# A nanobody against an actinomycete Zn-ribbon protein

The target is a Zn-ribbon-containing nucleic-acid-binding protein from Actinomycetes, or possibly one domain of it.

Target sequence: MTYQGLLPDTHNVLTAPFWAATHERRLTAQRCSSCSVFRWPPSELCPECVSTAATWTQLAGTAEVWSYAVYHRSMHPAFTAVPYTVALLELPEGIRMYGAVVTSTGDADADGEVKIGDQVRAAFERTEDDVVLVRWIPSEEESALAAVQLEEQP

Starting nanobody: QVQLQESGGGLVQAGGSLRLSCAASGGTYRLQAMAWFRQAPGKAREFAAGIESYGSGADYEDSVKGRFTISRDNAKNTMYLQMNSLKPEDTAVYYCAAQRYLYIGNTNDESGYNYWGKGTQVTVSS

Computed backbone of the complex, before any changes:
Amino acid sequence: MTYQGLLPDTHNVLTAPFWAATHERRLTAQRCSSCSVFRWPPSELCPECVSTAATWTQLAGTAEVWSYAVYHRSMHPAFTAVPYTVALLELPEGIRMYGAVVTSTGDADADGEVKIGDQVRAAFERTEDDVVLVRWIPSEEESALAAVQLEEQP
Amino acid sequence: QVQLQESGGGLVQAGGSLRLSCAASGGTYRLQAMAWFRQAPGKAREFAAGIESYGSGADYEDSVKGRFTISRDNAKNTMYLQMNSLKPEDTAVYYCAAQRYLYIGNTNDESGYNYWGKGTQVTVSS
């Protein structure tokens, strides 16, 4: 079965390293080489010190749900199954990103128990179009997930 | 609900071959990886071989590398393990396991696998 939703542009020069890292099961973001601040979304300049030097650095792959919405009708072409949950996630590295929150089994009954403050962990889903998507899974399902070891180097 | 069914186990003499199969059924979602784990009598269950559904190659535990070959037929949702040059120490219950999502970290640890079969016995006589 082919992923039927809208796929990201994985060839954009600014974001291509993020997508390359997902093929290696790594969640990354730019970290300024001058002031060490992480940033998301990617940009050519550090918003703190305007340096152009950054390294794509592995993130812990954990986050806290800061806000969320559950959609009972598809409001976007990327989501063909309902209900689905999109959350704004707070990462310990000091950045926020949007992500789809799913159960560890991917069951269709995903109108779940997501609440503000819930802990989630990143996982990956490879599509037939050779794009690896990030999915966020509630940490209370850890019987199916080993503790994630954070690598110190990209 | 995804279900995994192993077949192909049995008794074989040392130096012989067996082919294990694991058929996946019962889900509307796609499995991202499948693997064989094995448990010898009195020992902990250990990774033997694994394969991702798309793009990536196979991974093998060192003691089976070169003798076992894992493959997958995505159209049939079936994984195979060709076991050649079998040795008595290969005697174990072989379990099929599958991941719904790929997790950060090493995929040869059993804690990353969501679904498990009941196992099939492989016995290699000397």

Numbering is sequential along each chain. Structures and outcomes alike are computational predictions, with no assay behind them.

The site centres on the target's R121–T127 strand, flanked by R25, E128, the Q58–G61 segment, the V102–G106 loop, and strand residues R135 and I137. The nanobody meets it with all three CDR loops. Each step mutates the reference, the best design so far, and is compared with it.

## 1. G55N + D109E

The predicted effect is neutral, so the starting design remains the reference. In CDR2, asparagine only grazes target R126, as glycine did. CDR3 position 109 makes no lasting contact with either acidic side chain.

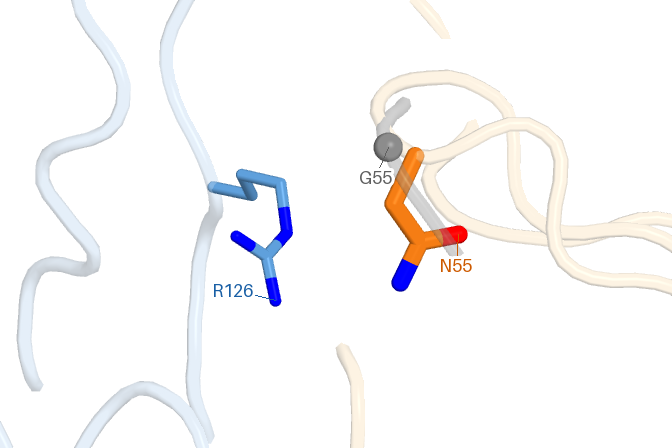
G55N near target R126, with the old side chain gray, the new one orange and target residues blue. These views use one predicted model apiece and draw its polar contacts as dashes; some don't hold up in repeat predictions, and the text doesn't count them.

## 2. R30K + G55N

Predicted binding is essentially unchanged, and the reference stands. In CDR1, R30 packs against target E128 and forms a salt bridge with it; lysine keeps the charge but loses the contact. Binder R100 also gives up its salt bridge to target E125, while gaining a hydrogen bond to the backbone of target S104. Neither ion pair appears indispensable.

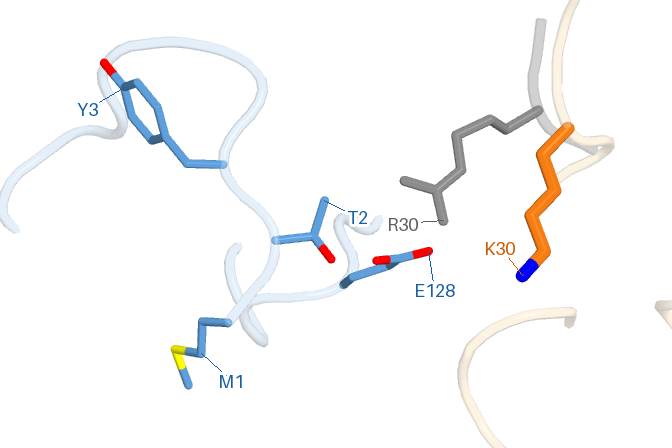
R30K with target M1, T2, Y3 and E128.

## 3. L102Y + G112Y

This variant is a much poorer predicted binder, with no reliable placement on the target. In CDR3, L102 lies against target R25 and F124 and shares a backbone hydrogen bond with F124. A bulkier ring may disturb that close fit, although the tyrosine replacing G112, which has no stable contact, could also be responsible.

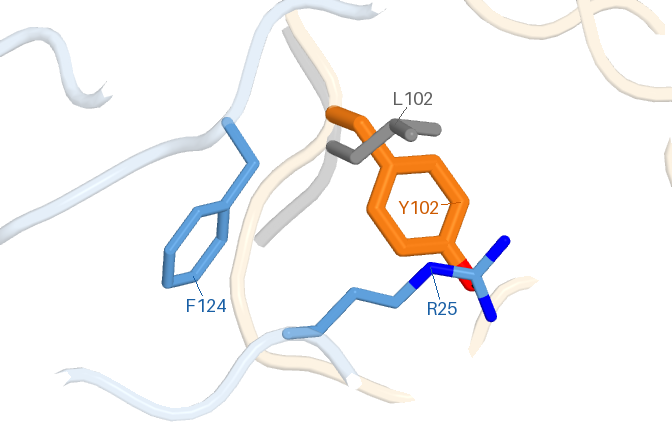
L102Y beside target R25 and F124.

## 4. Y103Q + N114S

The predicted effect is negative. The ring of CDR3 residue Y103 covers target A123 and I137, a nonpolar patch that glutamine leaves. Position 114 loses its faint contact with target S104. The nanobody shifts, and its Q32 lets go of target E125 and R126. Lost hydrophobic packing is a plausible cause.

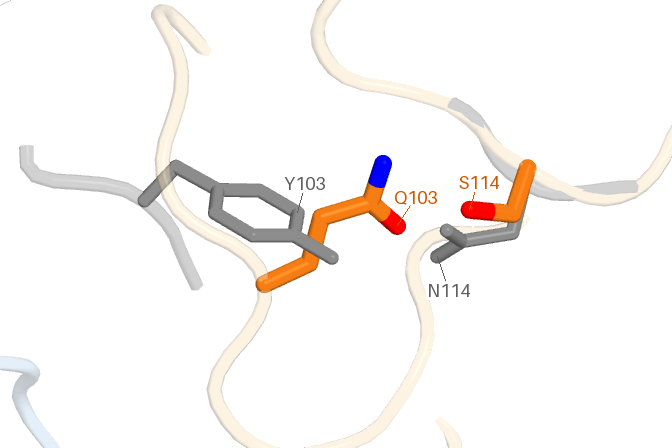
Y103Q + N114S, with the old binder laid onto the new pose and no target residue close enough to draw.

## 5. R100L + I104Y

A poorer predicted binder results. In CDR3, leucine trades the salt bridge between R100 and target E125 for broader packing along target S104–G106. Where I104 touches only target F124, tyrosine also reaches R26, L27, A60, G61 and A122, and hydrogen-bonds to Q58 and the L59 backbone. Those gains may not repay the lost charge, or the ring may crowd the site.

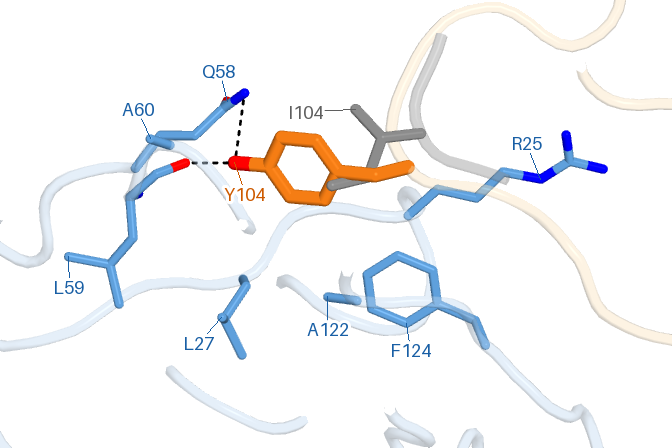
I104Y among target L27, Q58, L59, A60, A122 and F124.

## 6. Q32R + G105M

The predicted effect is strongly negative, and the complex has no dependable pose. CDR1 residue Q32 normally rests on target E125 and hydrogen-bonds to the backbone of target R126. Arginine might complement the acid yet be too long for this spot. Methionine, meanwhile, adds bulk and restricts the CDR3 backbone where glycine skims target R25.

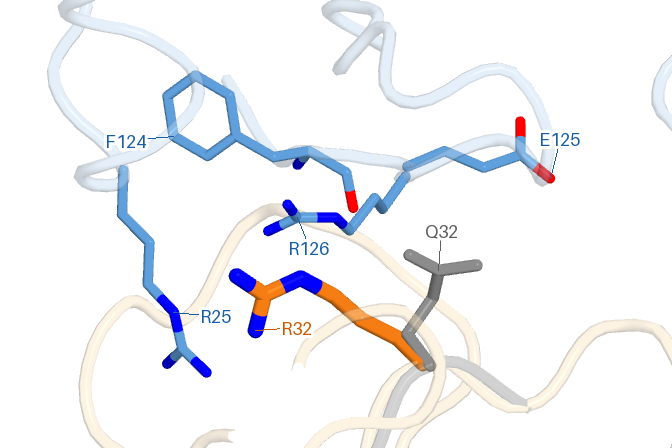
Q32R laid onto the earlier pose, near target F124, E125 and R126.

## 7. Y103W + N114D

Predicted binding holds level, and the reference is retained. Tryptophan covers target A123 and I137 just as tyrosine does, while position 114 still only brushes target S104. Set beside step 4, this suggests that the patch accepts a large ring more readily than a polar amide.

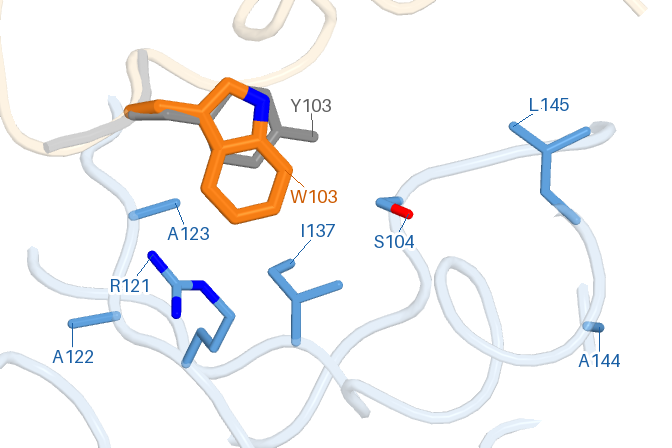
Y103W with target R121, A122, A123 and I137.

## 8. Y54W + R100K

The pair makes a poorer predicted binder. In CDR2, tryptophan preserves the packing of Y54 on target R126 and E128 and adds a backbone hydrogen bond to R126. Lysine at 100 lies against target T105 and G106 but misses the salt bridge to E125. Arginine's reach may matter here, though step 2 loses that bridge without penalty.

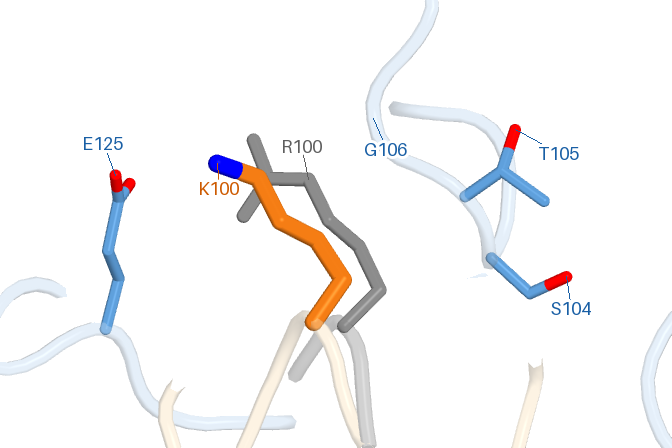
R100K near target S104, T105, G106 and E125.

## 9. Y29Q + Q32Y

Predicted binding is far poorer, with no convincing arrangement of the complex. In the reference, CDR1 residue Y29 lies along target T105–D107 and hydrogen-bonds to D107. Glutamine removes that ring, while tyrosine at 32 replaces the amide that meets the target's R126 backbone. Either could unseat CDR1.

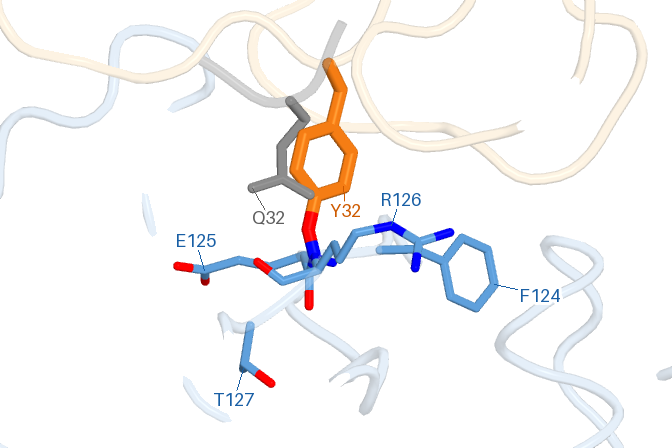
Q32Y beside target F124, E125, R126 and T127.

## 10. G112N + N114D

This is a better predicted binder and becomes the reference. CDR3 position 112 stays off the target, and 114 still just grazes target S104, so contacts do not explain the gain. N114D also appears in the neutral step 7, which hints at a role for G112N, perhaps through loop shape, without isolating it.

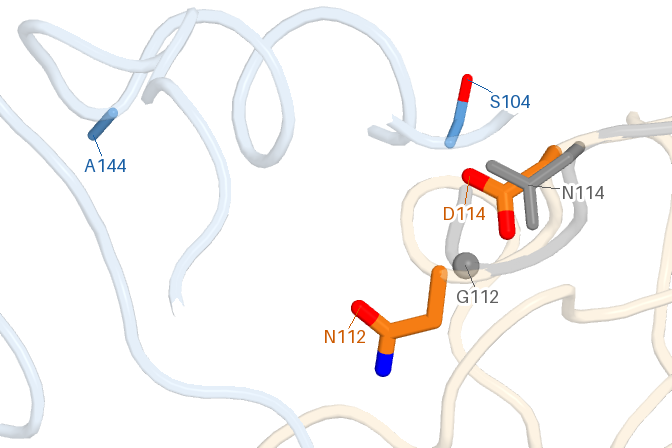
G112N + N114D with target S104 and A144.

## 11. Y29R + Y101R

The predicted effect is sharply negative, leaving no trustworthy pose. Y29 only skims target T105 in this reference, but CDR3 residue Y101 spans target V102, A123, E125, R135 and I137. Arginine would put a charge against partly nonpolar surface and near target R135, a likely source of trouble.

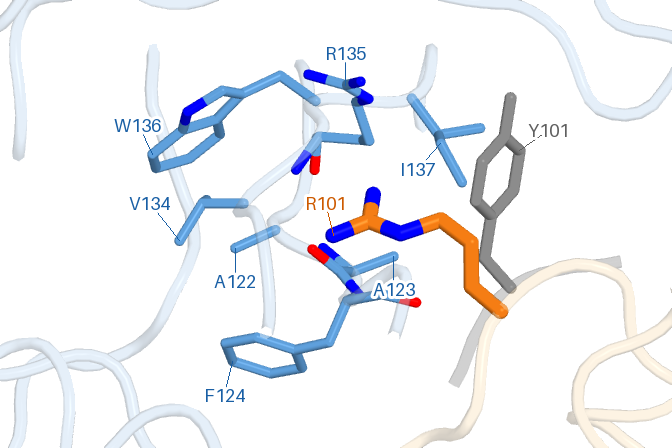
Y101R laid onto the earlier pose, near target A123, F124, R135 and I137.

## 12. Y101N + I104A

The outcome is a much poorer predicted binder whose placement is uncertain. Asparagine is too small to reproduce the broad contact of Y101, and alanine cuts back the side chain that rests on target F124. Together with step 11, this points to a need for the ring at 101, although neither step tests it alone.

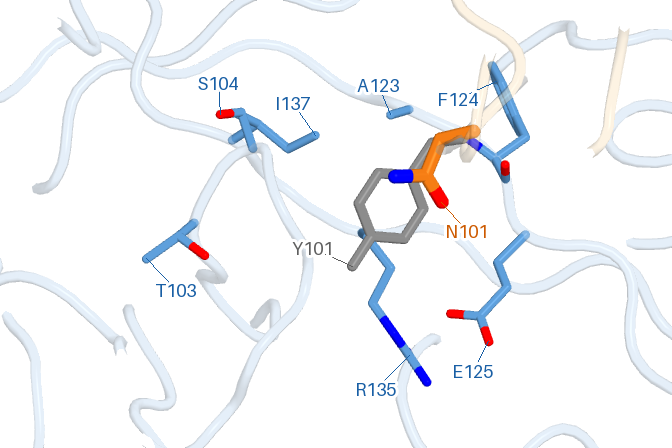
Y101N with target S104, A123, E125, R135 and I137.

## 13. Y29Q + G105K

Here the predicted effect is negative. Glutamine at 29 forms a hydrogen bond to the backbone of target T105, which tyrosine only brushed. Lysine at 105 remains marginal to target R25, as glycine was, but brings a like charge nearby. Repulsion or reduced CDR3 flexibility may outweigh the new bond.

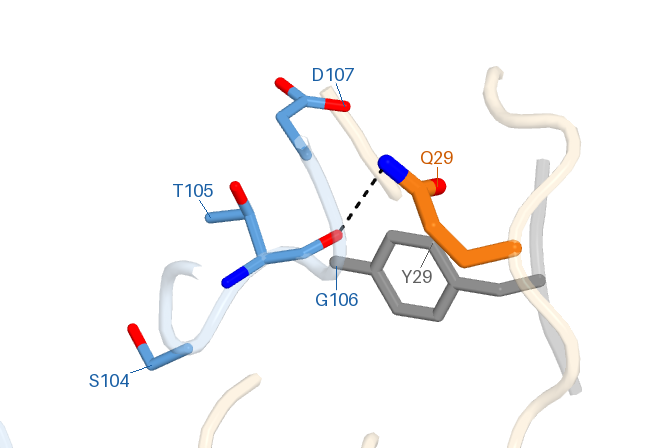
Y29Q beside target S104, T105, G106 and D107.

## 14. Y54H + G105A

The variant is a poorer predicted binder. Y54 stretches across target R126, T127 and E128, whereas the smaller histidine reaches only R126. Alanine at 105 loses the slight contact with target R25. Every replacement of G105 accompanies a decline, so CDR3 may need glycine's backbone freedom, but each comes with a second mutation.

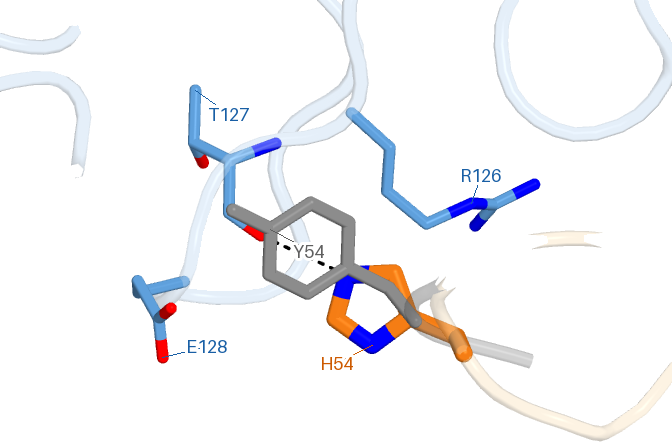
Y54H with target R126, T127 and E128.

## 15. G27F + A33V

The predicted effect is positive, and both mutations join the reference. Neither CDR1 position holds a contact with the target before or after. The larger hydrophobic side chains may brace the loop from within, but the interface itself offers no explanation.

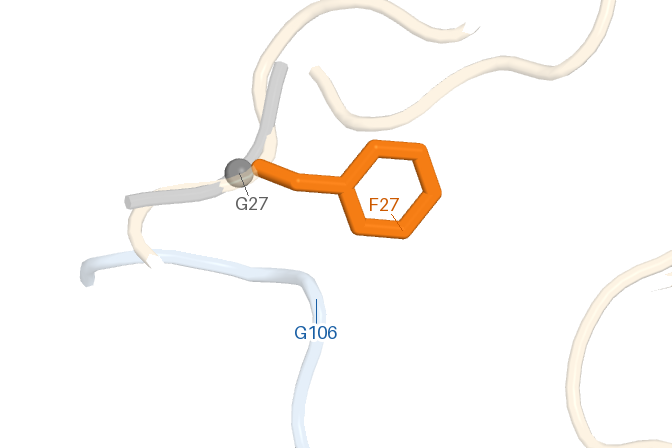
G27F with target G106.

## 16. I104M + T107S

A better predicted binder emerges and is carried forward. Methionine keeps the contact with target F124 and extends to target G61, while serine at CDR3 position 107 draws back from target R25. A flexible, unbranched chain may fit here better than isoleucine or the tyrosine of step 5, though T107S could share the credit.

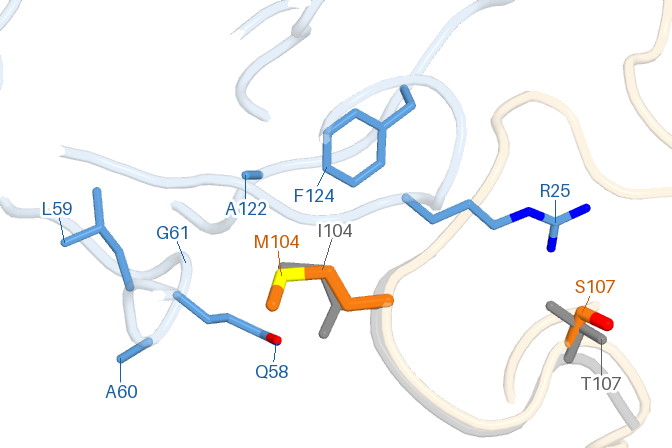
I104M + T107S with target R25, A60, G61 and F124.

## 17. Y29F + S111G

The predicted effect is strongly negative. Y29 now hydrogen-bonds to the backbone of target T105 and rests on G106. Phenylalanine packs against both but has no hydroxyl to offer. Position 111 stays away from the target, although glycine could loosen CDR3. The missing bond may contribute, yet step 13 shows that a bond there does not guarantee a gain.

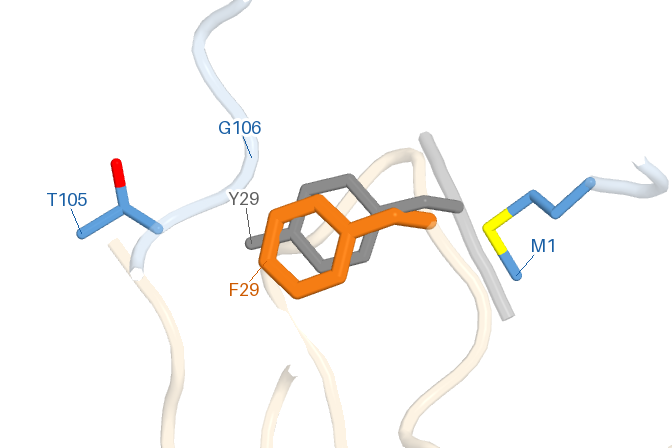
Y29F near target M1, T105 and G106.

## 18. L102E + Y103F

This design is a far poorer predicted binder. Glutamate at 102 keeps the backbone bond to target F124 and gains a salt bridge with target R126, but no longer packs on F124. Phenylalanine at 103 still covers target A123 and I137 and adds R121. Binder R100 and Y115 lose their polar links to target E125 and T105, respectively. The new ion pair probably cannot compensate for losing leucine's nonpolar fit.

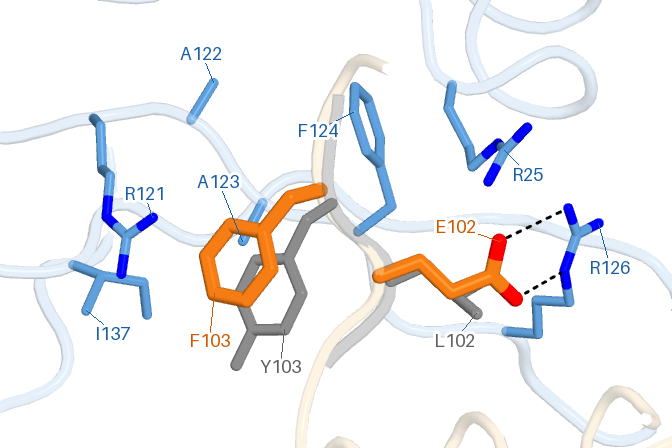
L102E + Y103F with target R25, R121, A123, F124, R126 and I137.

## What the target wants

The best design comes from step 16 and carries G27F + A33V + I104M + T107S + G112N + N114D. It is a much better predicted binder than the start, with a confidently modelled interface.

Final nanobody: QVQLQESGGGLVQAGGSLRLSCAASGFTYRLQVMAWFRQAPGKAREFAAGIESYGSGADYEDSVKGRFTISRDNAKNTMYLQMNSLKPEDTAVYYCAAQRYLYMGNSNDESNYDYWGKGTQVTVSS

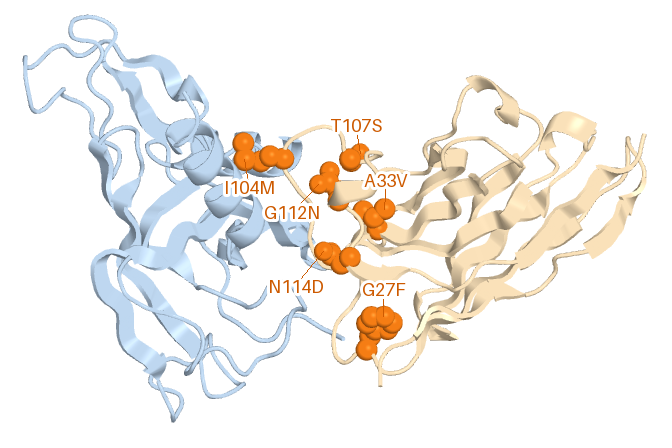
The final complex, with the target pale blue, the nanobody pale orange and side chains that differ from the start as orange spheres.

Because mutations come in pairs, single-position preferences are inferences. The predictions favor a hydrophobic CDR3 core along the target's central strand: tyrosine at binder 101, leucine at 102 against target F124, a large aromatic at 103 over target A123 and I137, and methionine at 104 toward target G61.

Around this core, they favor keeping binder R100 and Q32 at target E125, Y54 across target R126–E128, and Y29 at the target's T105 backbone. Binder E52, paired with target R25 and R126, and Y115, bonded to the T105 backbone, also contribute contacts but are never varied.

The predictions disfavor charged or small polar residues at binder 101–103, bulky replacements at 32 or 102, and loss of glycine at 105. Extra contacts alone do not ensure better predicted binding, while positions off the interface, such as 27, 33 and 112, are worth exploring.